Interviewer: The target is the ribonuclease VapC from Cyanophyceae.

Target sequence: MTKTLFDTSVLVSAFVVSHPKHQSCIPWLHQVKAKQVQGIIATHTLAETYSVLTRLPVSPRISPRLARQLINENLQEFEVVSLEAEDYYKVIDKMVTLNLTGGAIYDALIAQVAIKAKVSQLLTLNPDHFTRLGDEIARLVLSPN

Starting minibinder sequence: MSEKEKYLEALRKIFESNEEDPLEKIKGIKKEMGLSAKEFFEFLKENGFSEEVLNLIKFFLEQ

A model of the two together, with the target as the first chain:
């Protein structure tokens, strides 16, 4: 079973039917729920999902308690991987070496989760955000079609 | 207010109003209406529920 890290872009697109990439992303979520793919997410991805769900411009709106239950129901099959303080310093050192600044550090944190969890693939709608982080990460990057 | 409109009002409140156990309450209303999961989704879709919302509750209600 292939270990696949899902970044937030893929999860959001799987949840948002009107997203242009919905049809490309939703089969990946289904494969995780069917235990055909071993899904990995970062702990931070849970927070991003909550933020997206509670701010979706949908009718009816999604309350905090409903968002909490939907995270359980839709993401319970995923393994959640966290980073320690040491991992953050490794990421900062990498950013310094690569001369990358600003929000790129958040992509680098996701890449560090991929390394820590020893994933086979990093699934994202933003492949350039990850390939710029070096060859080790670039070899893992997969964009859904 | 019709029985259909009462169910819709209750459902919208359960989604939006930060009530305890919202998914269980939604499932309870589906059961009270006597609808299959498919019929319930069609009912919600026809009555203005966004497809994003339906997609997110799908796995829970198909039990």
């Amino acid at each position: 079973m292939t270990k696949t890290l899902f970044d937030t872009s893929v999860l959001v697109s799987a949840f948002v039917v009107s997203h242009p990439k919905h049809q490309s992303c939703i089969p990946w979520l289904h494969q995780v729920k069917a235990k055909q793919v071993q899904g990995i997410i970062a702990t931070h991805t849970l927070a991003e999902t909550y933020s997206v769900l509670t701010r979706l411009p949908v009718s009816p709106r999604i309350s905090p308690r409903l968002a909490r239950q939907l995270i359980n129901e839709n993401l319970q099959e995923f393994e959640v991987v966290s980073l320690e303080a040491e991992d953050y310093y490794k990421v900062i050192d990498k950013m310094v070496t690569l001369n990358l600044t600003g929000g790129a550090i958040y992509d680098a944190l996701i890449a560090q989760v991929a390394i820590k969890a020893k994933v086979s693939q990093l699934l994202t709608l933003n492949p350039d955000h990850f390939t710029r982080l070096g060859d080790e990460i670039a070899r893992l990057v997969l964009s859904p079609n | 207010m019709s029985e259909k409109e009462k169910y819709l009002e209750a459902l919208r409140k359960i989604f939006e109003s930060n009530e305890e156990d919202p998914l269980e309450k939604i499932k309870g209303i589906k059961k009270e209406m006597g609808l299959s999961a498919k019929e319930f989704f069609e009912f919600l879709k026809e009555n203005g529920f966004s497809e994003e919302v339906l997609n997110l509750i799908k796995f829970f209600l198909e039990q």

All structures and binding outcomes here are computed predictions, not measurements. What happens with R12K+K58D in the binder?

Designer: Computed binding goes down, so the starting design remains the baseline. In helix 1, binder R12 hydrogen-bonds to target S59, whereas lysine only grazes target P60. In helix 4, D58 loses a faint contact with target H30. The missing hydrogen bond may matter, but either mutation could be responsible.

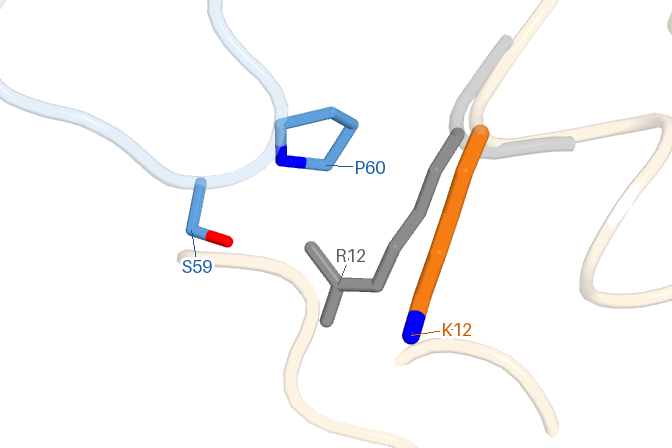
R12K near target S59 and P60, with the old side chain gray, the new one orange and target residues blue. Dashes in these pictures mark polar contacts in a single prediction; the text goes by what most predictions agree on, which may be fewer bonds.

Interviewer: What about E16Y+N18V?

Designer: It is predicted to bind far worse. Binder E16 in helix 1 hydrogen-bonds to the backbone of target R61, and N18 in the following loop to that of target R65. Valine has no polar side chain and tyrosine is bulky, so both links may suffer. The variant cannot be placed reliably, leaving its contacts unknown.

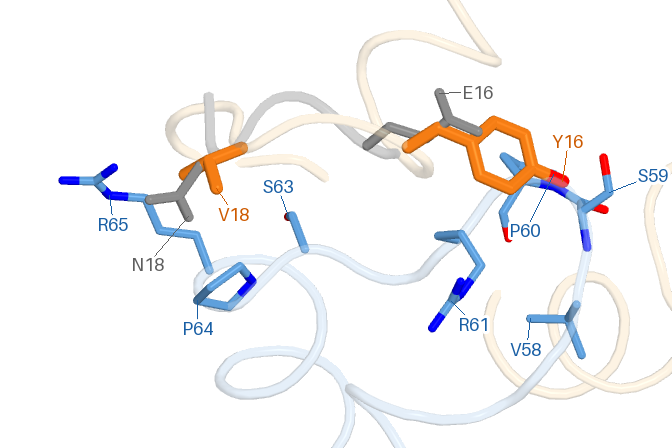
E16Y+N18V laid onto the baseline pose, beside target P60, R61, P64 and R65.

Interviewer: How does E20A+F60R fare?

Designer: It underperforms in silico. Binder loop residue E20 forms a salt bridge with target R65, which alanine hardly reaches. In helix 4, R60 keeps the phenylalanine's contact with target E73 and adds a salt bridge. That new charge pair apparently does not make up for what the two mutations remove.

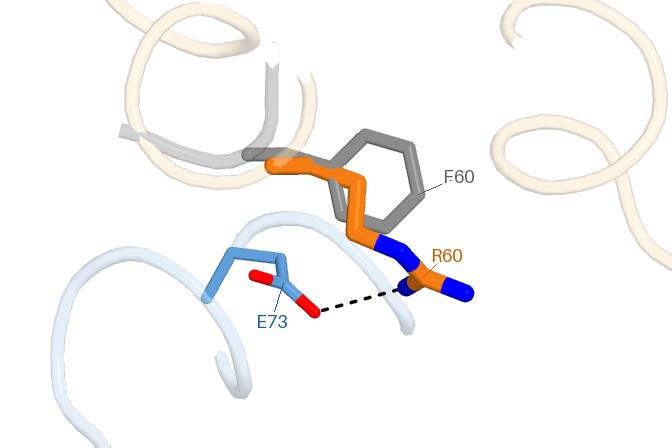
F60R beside target E73.

Interviewer: And F15L+L56V in the binder?

Designer: Computed binding drops sharply, and no dependable arrangement emerges. In the baseline, binder F15 in helix 1 rests against target P60 and L66, while binder L56 in helix 4 meets target F15, L53 and L70. Both replacements are hydrophobic but smaller, and their shapes may fit these patches poorly.

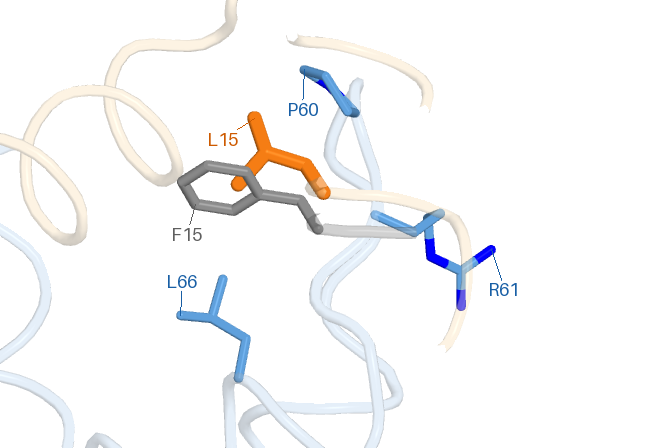
Binder F15L near target P60, R61 and L66.

Interviewer: What does F15I+K58S do?

Designer: It is predicted to bind better and becomes the baseline. Binder I15 retains the contacts with target P60 and L66 and the backbone hydrogen bonds to target S63, so an aromatic ring seems unnecessary. Binder positions 58 and 59 lose touch with target H30, and binder E16 loses its bond to target R61. These contacts do not explain the gain.

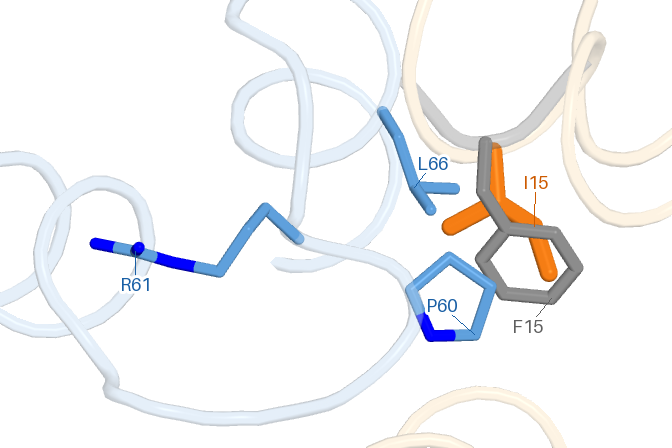
Binder F15I near target P60, R61 and L66.

Interviewer: What comes of E51A+F59Y?

Designer: Computed binding is about unchanged, and the baseline stays. Both sit in helix 4. Alanine touches target V17 as glutamate does, and tyrosine lies against target K33 like phenylalanine. This suggests that the charge at 51 is dispensable and a hydroxyl at 59 is tolerated.

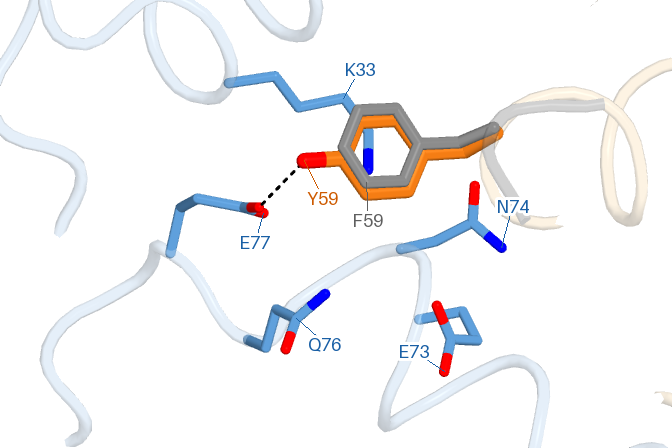
F59Y among target K33, E73, N74 and E77.

Interviewer: How about R12P+P22V?

Designer: That pair is expected to hurt badly. Binder P12 still meets target P60 but loses the hydrogen bond to S59. In helix 2, V22 keeps target L66 and gains a backbone bond to Q69, but gives up packing against R65 and Q69. Binder I15 also loses a backbone bond to target S63, perhaps because proline distorts helix 1.

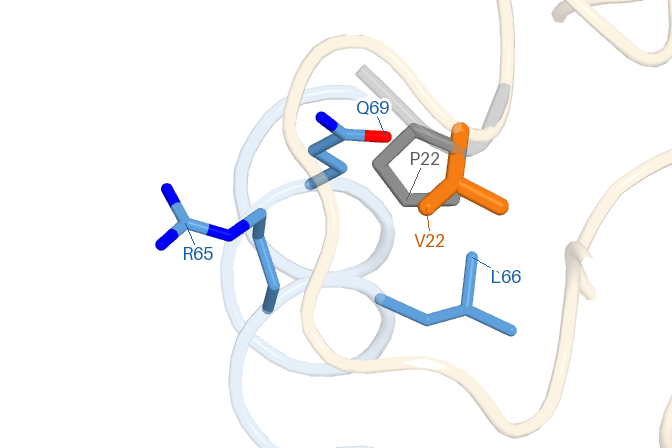
P22V beside target R65, L66 and Q69.

Interviewer: What is the prediction for V53I+I57R?

Designer: Computed binding falls steeply. In helix 4, I53 keeps target V58 and reaches I62, but R57 loses isoleucine's light touch on target L70. Hydrogen bonds from binder N55 to target A14 and binder L56 to target N74 disappear. Extra bulk, or a charge beside this hydrophobic surface, may shift the helix.

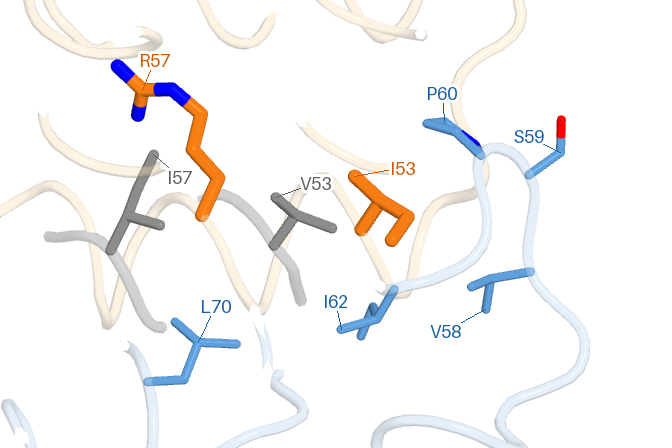
V53I+I57R with target V58, I62 and L70.

Interviewer: And F49M+E52A?

Designer: It is predicted to bind much worse. Binder E52 in helix 4 lies against target V16 and V58 and hydrogen-bonds to S18, while alanine only skims the area. Loop residue M49 preserves contact with target P60, though neighbouring binder S50 loses a bond to target S59. Losing these polar links plausibly contributes.

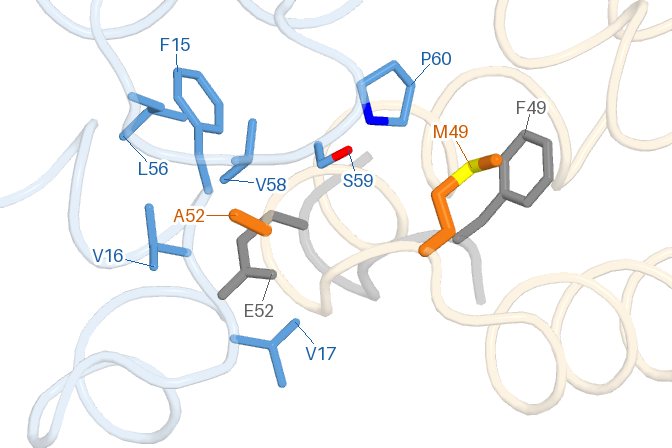
F49M+E52A near target V16, V58, S59 and P60.

Interviewer: What happens with S17A+E19K?

Designer: It underperforms heavily in silico. These binder loop positions make only glancing contact with target S63 and R65, respectively, before and after, so the contacts offer little explanation. Reversing a negative charge near target R65 could be unfavorable, or the loop's preferred shape could change.

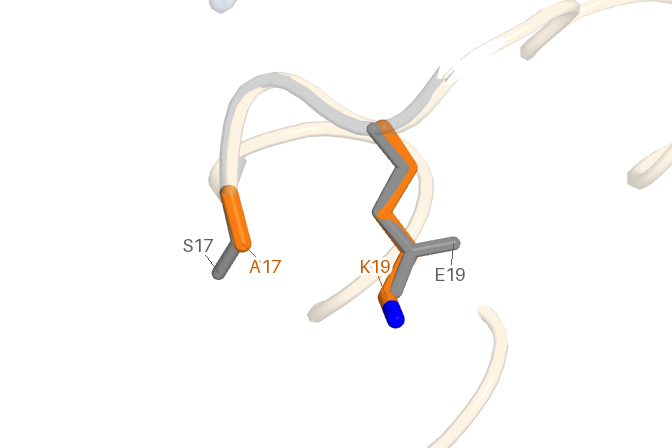
S17A+E19K, with no target residue close enough to be drawn.

Interviewer: How does N18K+I57L compare?

Designer: Computed binding goes down a long way. Binder N18 nestles against target P64 and R65 and hydrogen-bonds with the latter, whereas lysine scarcely reaches R65. Binder E20 also loses its packing there, and new hydrogen bonds elsewhere apparently do not compensate. Position 57 stays marginal to target L70, making the loop change the likelier cause, though it is not isolated.

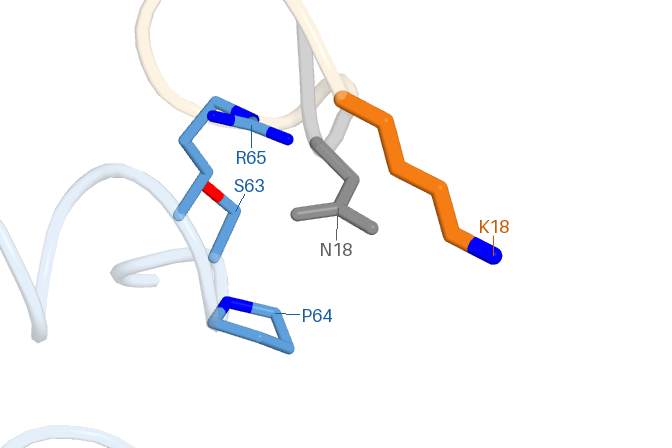
N18K beside target S63, P64 and R65.

Interviewer: What about E52A+F60V?

Designer: It is predicted to bind far worse. Binder A52 again lacks the hydrogen bonds to target S18, while V60 maintains contact with target E73. Both variants containing E52A fare badly, which suggests that alanine is a poor fit, although each carries a second mutation.

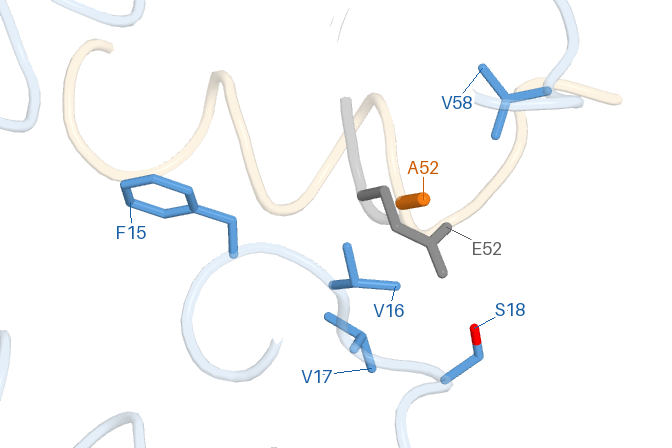
E52A near target V16, V17, S18 and V58.

Interviewer: And G48H+F59R?

Designer: It comes out roughly level in silico and is not carried forward. Binder loop position 48 only brushes target S59 either way. Binder R59 gains a salt bridge with target E77 but sits near the positive target K33, and binder N55 loses its bond to target A14. These effects may cancel.

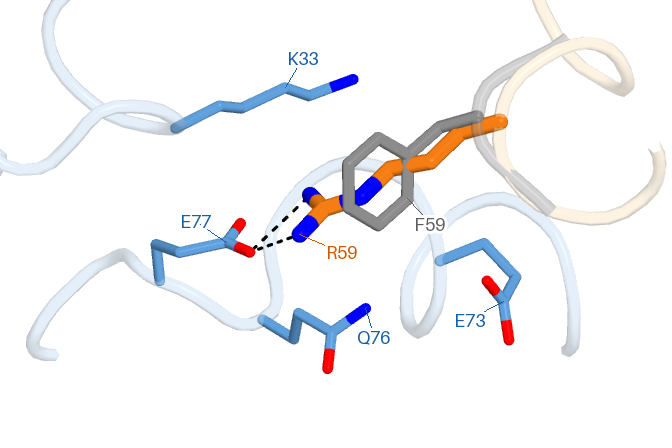
F59R among target K33, E73, Q76 and E77.

Interviewer: What does P22T+E51Y do?

Designer: It is expected to hurt greatly, and the variant's placement is too uncertain to read contacts from. In the baseline, binder P22 fits against target R65, L66 and Q69, and binder E51 touches target V17. Both replacements of P22 accompany large drops, so its rigid ring may matter, but the bulky tyrosine could also contribute.

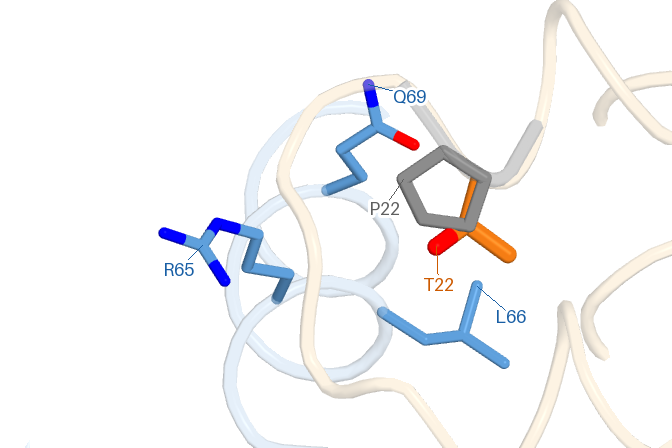
P22T laid onto the baseline pose, beside target R65, L66 and Q69.

Interviewer: How about E16S+L56F in the binder?

Designer: Computed binding is much lower. Binder S16 retains only faint contact with target P60 and R61. Binder F56 keeps leucine's partners and also reaches target L56 and I62. Touching more residues need not mean a better fit: the ring may crowd the patch, or shortening residue 16 may outweigh any benefit.

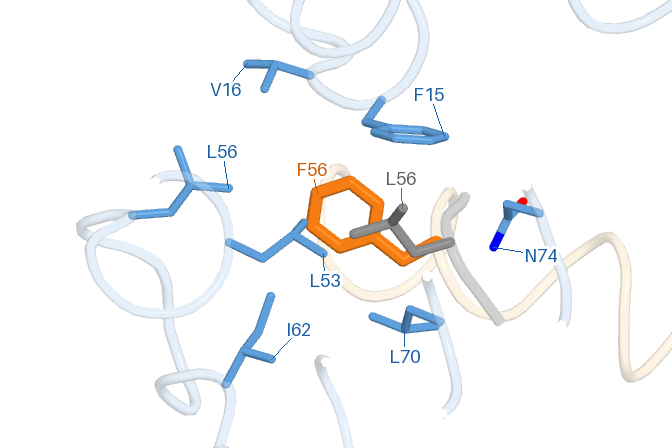
Binder L56F among target F15, L53, L56, I62 and L70.

Interviewer: What follows from E19L+F49L?

Designer: The variant is predicted to bind worse. Binder F49 rests on target P60, but leucine hardly reaches it, and binder S50 loses its hydrogen bonds to the backbone of target S59. The larger side chain may hold this loop in place. Binder L19 remains peripheral to target R65 but removes a nearby negative charge.

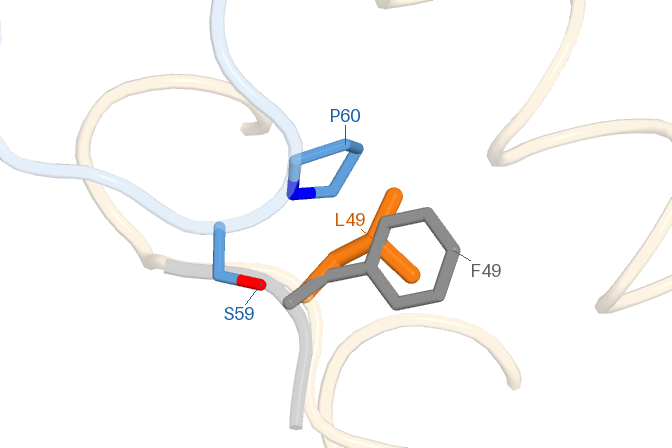
F49L beside target S59 and P60.

Interviewer: And E52S+S58K?

Designer: It outperforms the baseline in silico and replaces it. Binder S52 trades glutamate's packing and bonds to target S18 for a hydrogen bond to the backbone of target V17. Serine is small like alanine, but its hydroxyl may preserve a useful polar anchor. K58 restores the starting residue and its slight contact with target H30. Neither mutation's share is isolated.

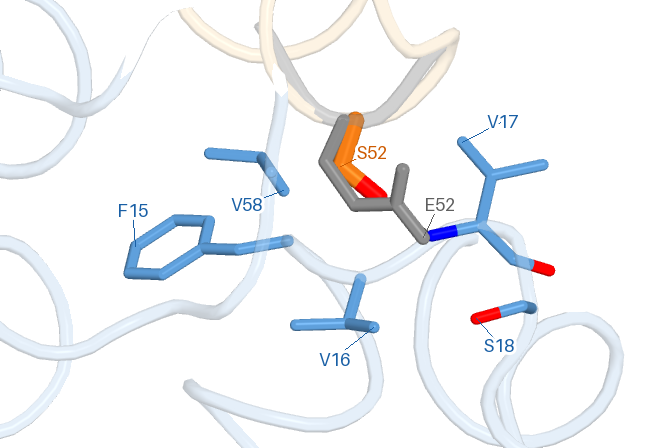
E52S near target V16, V17, S18 and V58.

Interviewer: What happens with I14V+S52R?

Designer: Computed binding plunges, with no trustworthy pose for the variant. Binder I14 in helix 1 only grazes target S63, though shortening it could affect the binder's own fold. Arginine may be too long for the spot where binder S52 bonds to target V17.

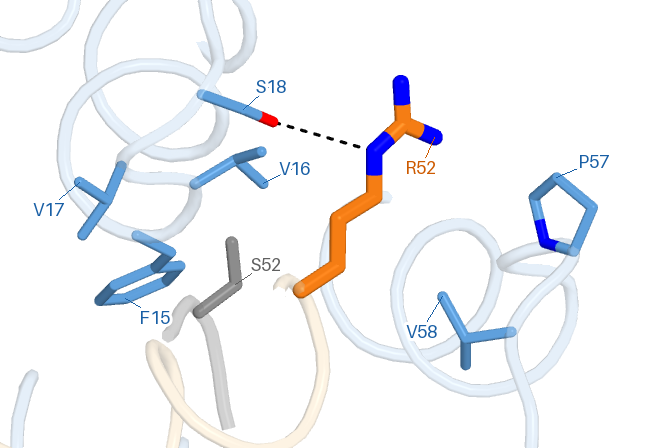
S52R near target V16, V17, S18 and V58.

Interviewer: Which design is best overall?

Designer: The one carrying F15I+E52S, with position 58 back to lysine. It is predicted to bind far better than the start, with a confidently modelled interface.

Final sequence: MSEKEKYLEALRKIIESNEEDPLEKIKGIKKEMGLSAKEFFEFLKENGFSESVLNLIKFFLEQ

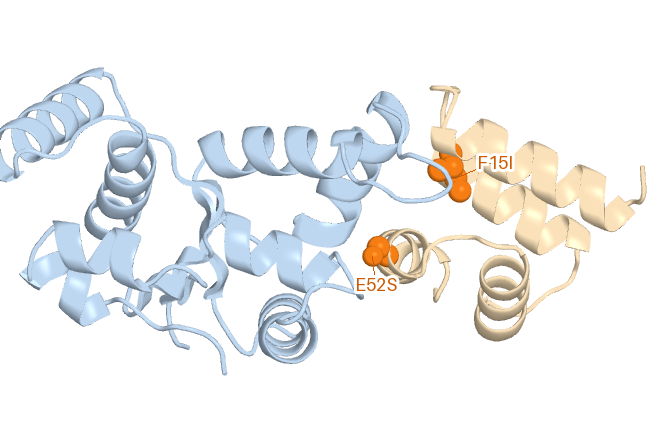
The final complex, with the target pale blue, the binder pale orange and the F15I and E52S side chains as orange spheres.

Interviewer: What does this target want from a binder?

Designer: The predictions favor hydrophobic contacts framed by hydrogen bonds, although paired mutations make each position's preference an inference. Along target residues 59 to 69, they favor binder R12 bonding to S59, isoleucine at 15 against P60 and L66, and glutamate at 16 beside R61. Around target R65, they favor binder N18 for hydrogen bonds, acidic residues at 19 and 20, and proline at 22.

Further along the binder, they favor F49 against target P60, S50 bonding to the backbone of target S59, and V53 against target V58. Position 52 appears to suit a hydrogen-bonding residue, with serine in the best design and glutamate workable. Leucine at 56 suits the patch formed by target F15, L53 and L70. Binder positions 48 and 59 look more permissive.

The predictions argue against proline within helix 1, lysine in the loop facing target R65, alanine or arginine at 52, arginine at 57, and either shrinking or enlarging binder L56. An added salt bridge or a wider set of contacts does not by itself ensure better computed binding.